Nanobody design against an integron protein from Alphaproteobacteria

Target sequence: MTAKTQTFLLGMALLAAATTSSGSQEGFKRPSKPVMIEGGTGLDPCSNAYVKGLDPNGDGWLAVKAAPDIKSKRIDKIHNGQEVFVCAERGDWLGVVYIKGDFEPCGVTTDWRETAPYTGPCSSGWAHRKFIEIYAG

Starting nanobody, numbered sequentially along the chain: QVQLVESGGGLVQAGGSLRLSCAASGSISRFNSMGWYRQAPGKQRELVAAILRSGRIIYADSVKGRFTLSRDNAKNTVYLQMNSLKPEDTAVYYCNVNSSGYYWGQGTQVTVSS

A model of the two together, with the target as the first chain:
């Protein structure tokens, strides 16, 4: 038996600092049109809702879009039973904030001092109102 | 992935009761909903009951007041108590979990004889 000897060549590889790394598995799905959270009302800024009415016989999903426009990029897929906060409205599109993965407080269940874009830890984007049932508000 | 283990189906006379259970295994801390669908021969699969992440429970109109969904969080298990069963409740009952997709049990037959 001949053993193969691996020669280790020390090469200097300049690591490009463009480590977009990627730490992003699913954490960087942000809408290009931010979901604005209404402030200054003294009330909770968002309604409670859930996804409904998708066909369960397939792999039916509701697109979460980057902007309130059918032609905008899909940034996520959500399914029947997903709870969402409805925080904005543009025509038939609802601006939604929702938990993805482990529970995390989204920060939209208490009043906001000023209207501002959502930048908190939860997912956000635009979903068609047809598949959203608001149940509290 | 998520694996679902169902039990409790069977044959029962109209007016009787059955209790279905479904235990989920795997990484289940992230469910958006858990519950039951059913499918009768020649019909589409329909929601029976589901519990959402918040604890809100949704029922189909046809089962309200007769069926009760409950959850044991420590065991990641849901129970469907089915009372006042009717022949129209005859179907294959599927445990369902929704998270990043739909996960289904193999189904358990419930047959309600008149």

All structures and outcomes here were computed, with each change judged from a predicted interface rather than by experiment.

Mutant 1. R30H/S54K was predicted to be severely damaging. In the starting design, the binder's Arg30 (CDR1) packed against the target's Gly101 and formed a salt bridge with its Asp102, while Ser54 (CDR2) hydrogen-bonded to the target's Glu83 through both backbone and side chain. The mutant could not be placed reliably, and either change could have been responsible.

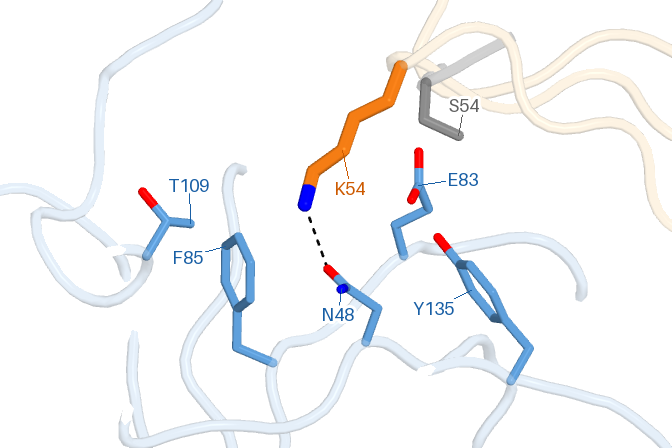
S54K beside the target's Glu83, Phe85 and Tyr135, with the old side chain gray, the new one orange and target residues blue. The close-ups each come from a single predicted structure, whose polar contacts are dashed; the discussion ignores those that don't recur across predictions.

Mutant 2. With R30S/N98L, predicted affinity decreased. Ser30 made no lasting contact in place of the arginine's salt bridge. In CDR3, Leu98 lay against the target's His79, Gly81 and Gln82, but its nonpolar side chain could not reproduce the hydrogen bond from Asn98 to the backbone of target Asn80. The binder's Tyr102 also stopped packing against Asn80. The added packing apparently did not repay these losses.

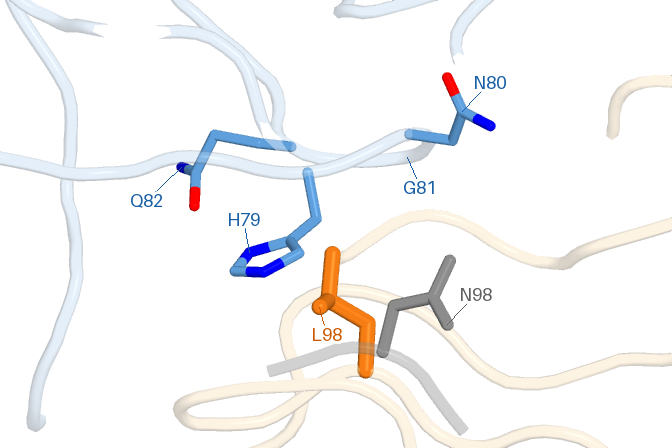
N98L with the target's His79, Asn80, Gly81 and Gln82.

Mutant 3. S54G/I58V was predicted to destabilize the complex greatly. Glycine removed the hydroxyl that bonded to the target's Glu83, and valine shortened the CDR2 side chain that had rested on the target's Tyr50. No dependable binding mode emerged, so the two effects could not be told apart.

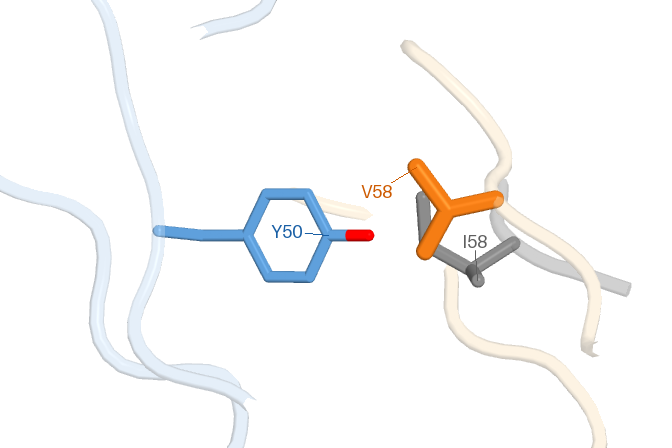
I58V next to the target's Tyr50.

Mutant 4. N32D/R56I was predicted to be advantageous and replaced the starting design as the current lead. Asp32 in CDR1 still lay against the target's Gln82, though without the asparagine's hydrogen bond. Ile56 in CDR2 kept the arginine's contact with the target's Tyr135. A compact hydrophobic side chain may suit that ring better than a flexible, charged one, but the contacts showed no obvious gain, and neither change was tested alone.

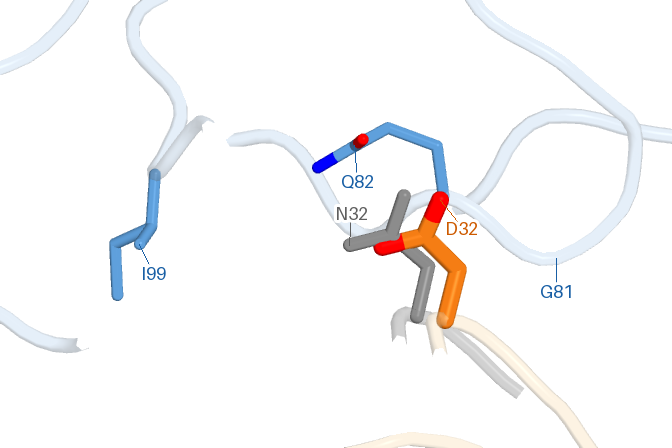
N32D with the target's Gly81, Gln82 and Ile99.

Mutant 5. Predicted affinity fell sharply with S54R/Y102K. In the current lead, the binder's Tyr102 (CDR3) packed against the target's Pro56, Gly60 and His79, and hydrogen-bonded to the Gly60 backbone and to both backbone and side chain of Asn80. Lysine offered no equivalent ring, and arginine replaced the small hydroxyl partner of target Glu83. The mutant's position on the target was uncertain.

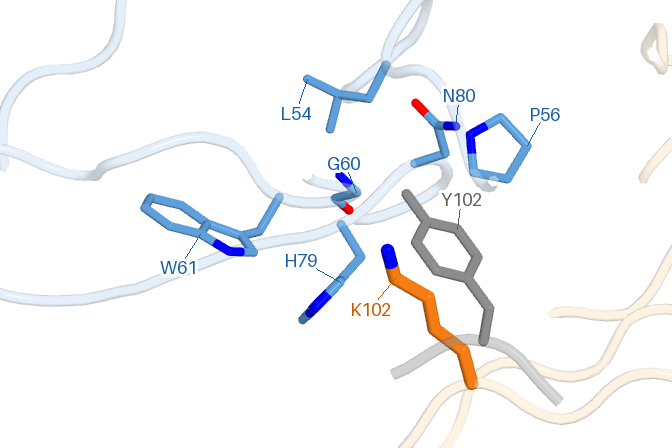
Y102K, overlaid on the earlier pose, with the target's Pro56, Gly60, His79 and Asn80.

Mutant 6. S54Y/I58T was predicted to be highly damaging and yielded no trustworthy complex. Tyrosine retained a hydroxyl at binder position 54, but probably held it too far out to copy the serine's bond to target Glu83. Threonine meanwhile offered the target's Tyr50 a smaller, more polar surface than Ile58 had.

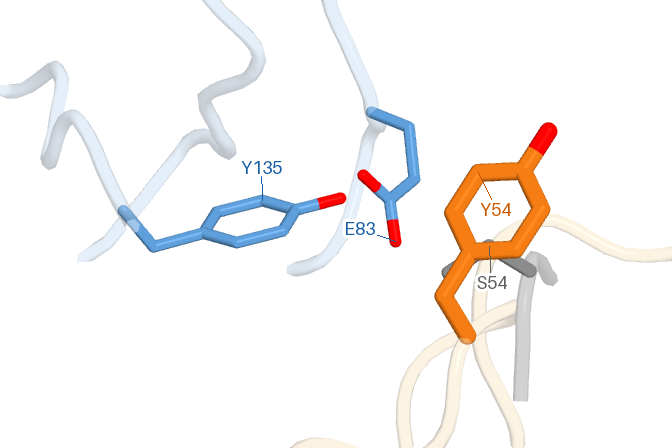
S54Y beside the target's Glu83 and Tyr135.

Mutant 7. For D32N/Y102K, the prediction was a large decrease in affinity, with no well-defined placement. Asn32 merely restored the residue that had hydrogen-bonded to the target's Gln82 in the starting design. The likelier cause was therefore the loss of the binder's Tyr102, with its packing and its bonds to target Gly60 and Asn80.

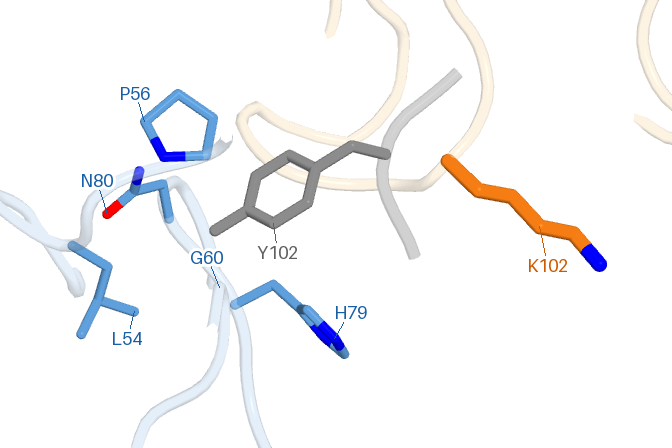
Y102K, superimposed on the earlier pose, near the target's Leu54, Pro56, Gly60, His79 and Asn80.

Mutant 8. R30Y/S99F was predicted to stabilize the complex and became the current lead, retaining N32D/R56I. Tyr30 gave up the salt bridge to the target's Asp102 but stayed against its Gly101, where the absence of a side chain can let a ring approach the backbone. In CDR3, Ser99 had only grazed the target's His79, and Phe99 had no consistent partner. Elsewhere, the binder's Ser29 gained a hydrogen bond to target Asp102, and its Arg53 began packing against target Ile99. The benefit may have been indirect and could not be assigned to either change.

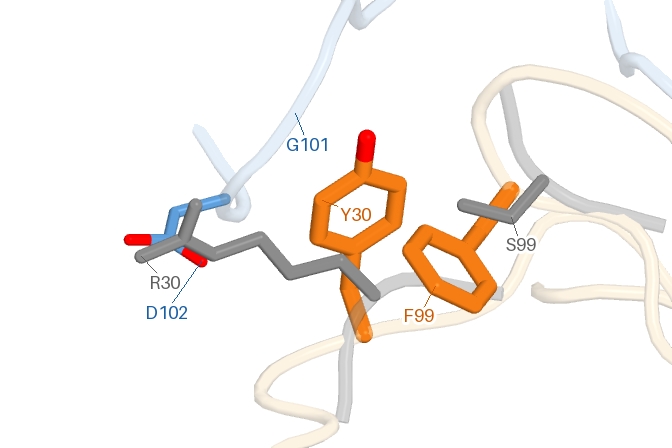
R30Y/S99F with the target's Gly101 and Asp102.

Mutant 9. Y30T/L52M markedly lowered predicted affinity. Thr30 hardly reached the target's Gly101, against which the tyrosine had packed. In CDR2, Leu52 had fitted against the target's Tyr50, Gly81 and Glu83, whereas Met52 kept only Tyr50 and Glu83. Both changes thinned the packing, and leucine's branched shape may matter as much as its hydrophobicity.

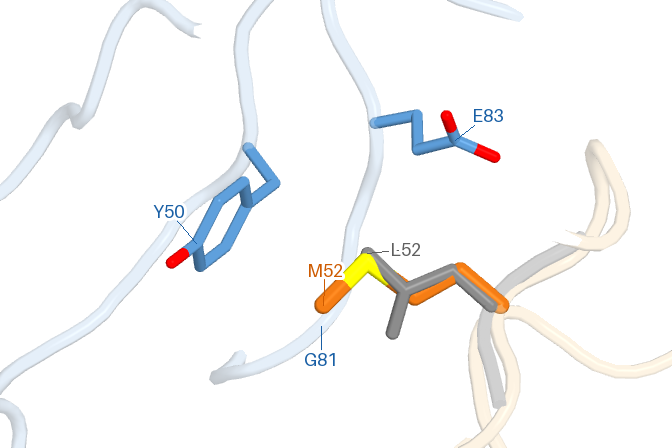
L52M among the target's Tyr50, Gly81 and Glu83.

Mutant 10. R53L/Y102N was predicted to be strongly destabilizing, and no reliable arrangement was found. The binder's Arg53 (CDR2) had bonded through its backbone to target Glu83, packed against Ile99 and donated a side-chain hydrogen bond to the Gly101 backbone. Leucine could not supply that last bond. Asn102 was polar but probably too short to span the target surface from Pro56 to Asn80 as tyrosine had.

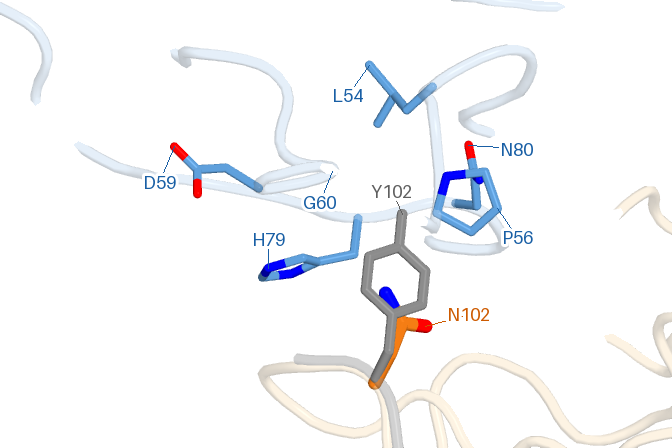
Y102N, placed on the earlier pose, with the target's Pro56, Gly60, His79 and Asn80.

Mutant 11. A steep drop in predicted affinity followed Y30S/S54R. Ser30 lost the packing against target Gly101 and only brushed Asp102. Arg54 kept the backbone hydrogen bond to the target's Glu83 and lay against Glu83 and Phe85, but lost the serine's side-chain bond. Despite their opposite charges, arginine and glutamate formed no salt bridge, suggesting that geometry counted for more than charge here.

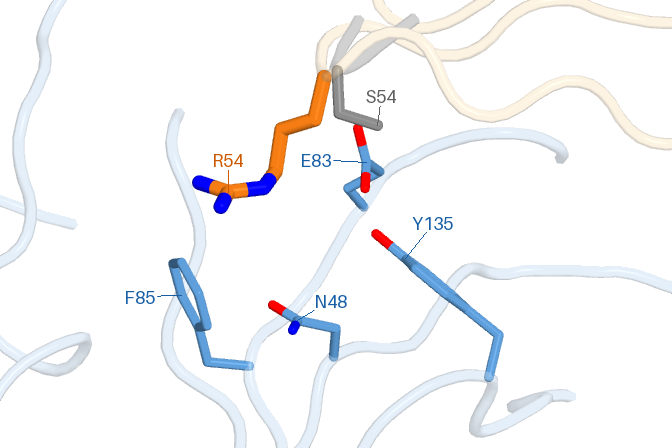
S54R with the target's Asn48, Glu83, Phe85 and Tyr135.

Mutant 12. S29R/L52Y was predicted to do major damage and left the binding mode unresolved. Arg29 replaced the CDR1 serine that bonded to the target's Asp102, with no evidence of a compensating charge pair. Tyr52 may have been too bulky for the space that leucine filled among the target's Tyr50, Gly81 and Glu83.

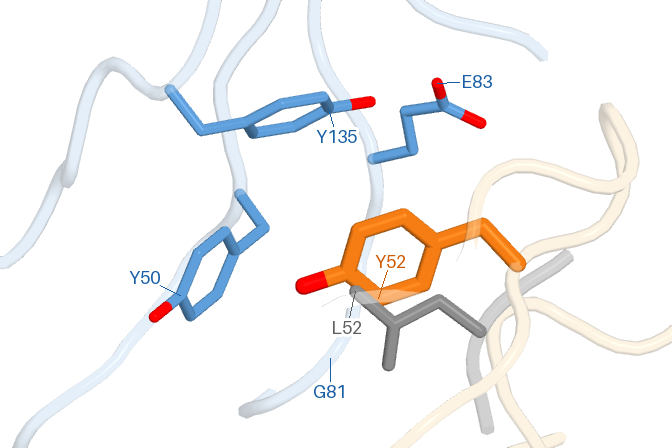
L52Y with the target's Tyr50, Gly81, Glu83 and Tyr135.

Mutant 13. With I56F/Y102S, the modelled complex was greatly destabilized. Phe56 packed against the target's Tyr135, as isoleucine had. Ser102, however, lost all the tyrosine's hydrogen bonds and kept only a marginal contact with target His79. The contacts pointed to Y102S as the main cost, leaving the merit of Phe56 unknown.

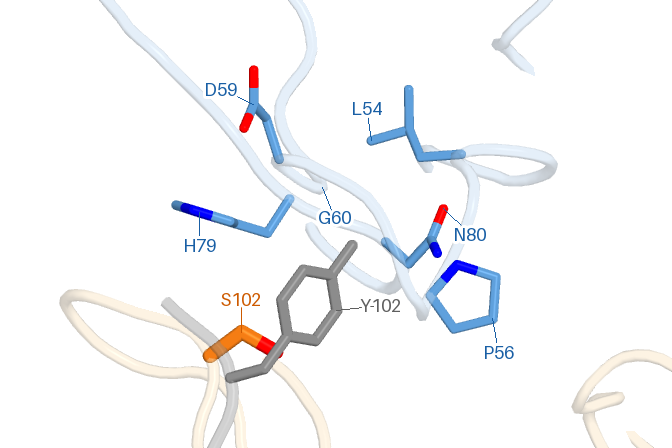
Y102S near the target's Pro56, Gly60, His79 and Asn80.

Mutant 14. Y30S/Y102S also caused a large decrease in predicted affinity. This time Ser30 hydrogen-bonded to the target's Asp102 and Gly101 backbone. The binder's Ser33 gained a bond to the backbone of target Asn80, and its Asn98 packed against His79. Yet Ser102 retained only the contact with target His79, and the new interactions apparently could not make up for two missing aromatic rings.

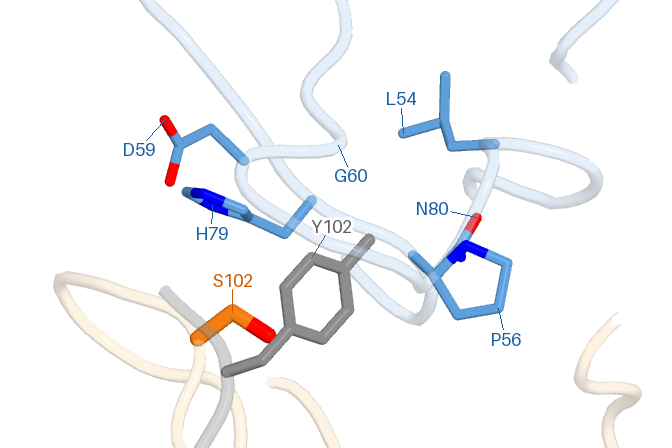
Y102S with the target's Leu54, Pro56, Asp59, Gly60, His79 and Asn80.

Mutant 15. S29L/Y30R was predicted to be very damaging. Leu29 could not keep the serine's hydrogen bond to target Asp102, and Arg30 neither packed against Gly101 nor recovered its original salt bridge. Neither residue held a persistent contact, and the binder's Arg53 came away from target Ile99. What arginine did at position 30 thus seemed to depend on the surrounding sequence.

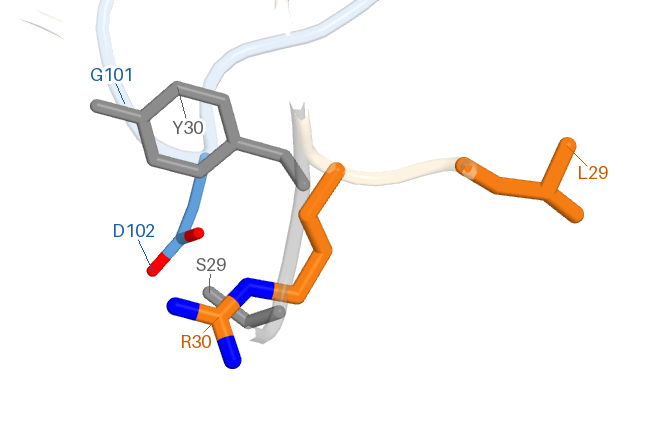
S29L/Y30R beside the target's Gly101 and Asp102.

Mutant 16. Predicted affinity decreased with Y30E/Y102R. The binder adopted a different pose, in which Glu30 had no regular partner. Arg102 left the tyrosine's site, packing against the target's Phe28 and Phe103, bonding backbone to backbone with Gln25 and donating a hydrogen bond to the Pro121 backbone. These contacts belonged to another binding mode and did not show that arginine could fill the tyrosine's role.

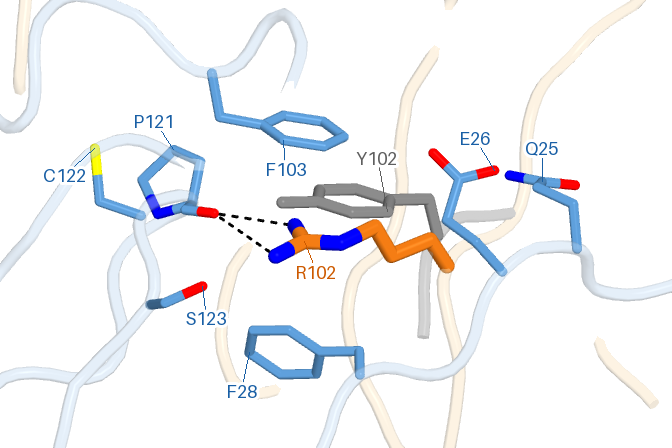
Y102R, with the earlier binder overlaid on the new pose, near the target's Gln25, Phe28, Phe103 and Pro121.

Mutant 17. L52W/I58R was predicted to destabilize the complex severely, and no convincing placement resulted. Both original binder residues had packed against the target's Tyr50. Tryptophan added considerable bulk and arginine added length and charge, either of which could have disrupted this close hydrophobic fit.

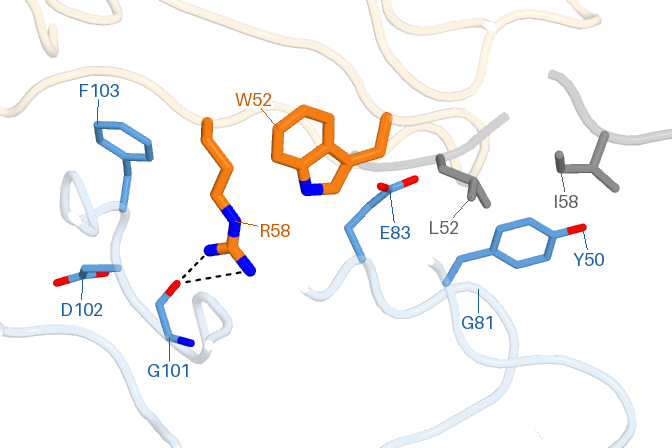
L52W/I58R with the target's Tyr50, Gly81 and Glu83 and its Gly101 to Phe103 loop.

Mutant 18. L52F/S54P brought a large loss of predicted affinity, again without a dependable pose. Phenylalanine may have crowded the leucine's site beside the target's Tyr50 and Gly81. Proline has neither a hydroxyl nor a backbone NH, so it could donate neither of the serine's hydrogen bonds to target Glu83.

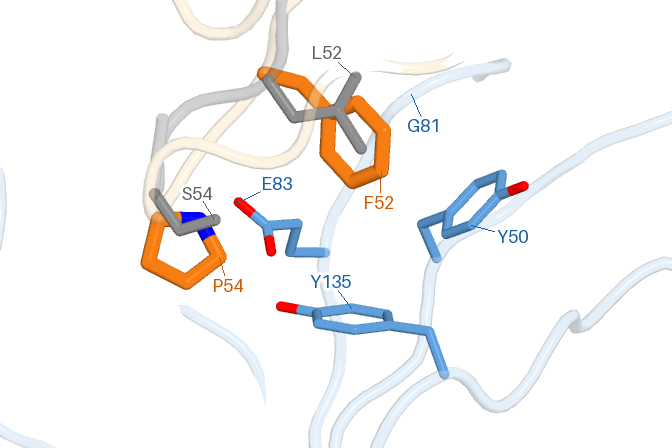
L52F/S54P, overlaid on the earlier pose, with the target's Tyr50, Gly81, Glu83 and Tyr135.

The best design overall was mutant 8, carrying R30Y/N32D/R56I/S99F. Its interface was modelled with confidence, and it was predicted to bind far better than the starting design.

Final sequence: QVQLVESGGGLVQAGGSLRLSCAASGSISYFDSMGWYRQAPGKQRELVAAILRSGIIIYADSVKGRFTLSRDNAKNTVYLQMNSLKPEDTAVYYCNVNFSGYYWGQGTQVTVSS

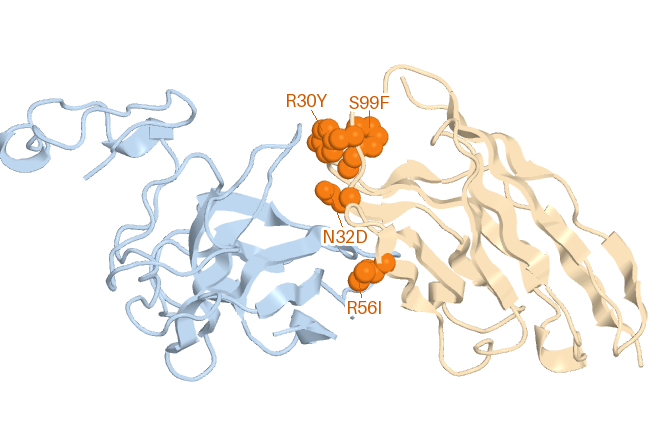
The final complex, with the target pale blue, the binder pale orange and side chains that differ from the start as orange spheres.

Because changes always came in pairs, the preferences at single positions remain inferences. The predictions favored tyrosine at binder position 102, combining ring packing with hydrogen bonds across the target's Pro56, Gly60, His79 and Asn80. In CDR2, they favored serine at 54 to bond with target Glu83, and branched hydrophobic residues at 52, 58 and 56: leucine and isoleucine against target Tyr50, and isoleucine against Tyr135. Arg53 supplied the reach and hydrogen-bond donor for the target's Ile99 and Gly101.

In CDR1, the favored combination was Ser29 bonding to target Asp102, Tyr30 against Gly101 and Asp32 against Gln82. The binder's Asn98 provided a polar link to the backbone of target Asn80, while Phe99 had no clear role at the interface. The framework residues Tyr37 and Trp104, never varied, packed against target Pro56.

The predictions argued against replacing the binder's Ser54 or Tyr102, putting aromatic bulk at 52, shrinking or charging 58, and adding long basic side chains simply because an acidic target residue lies nearby.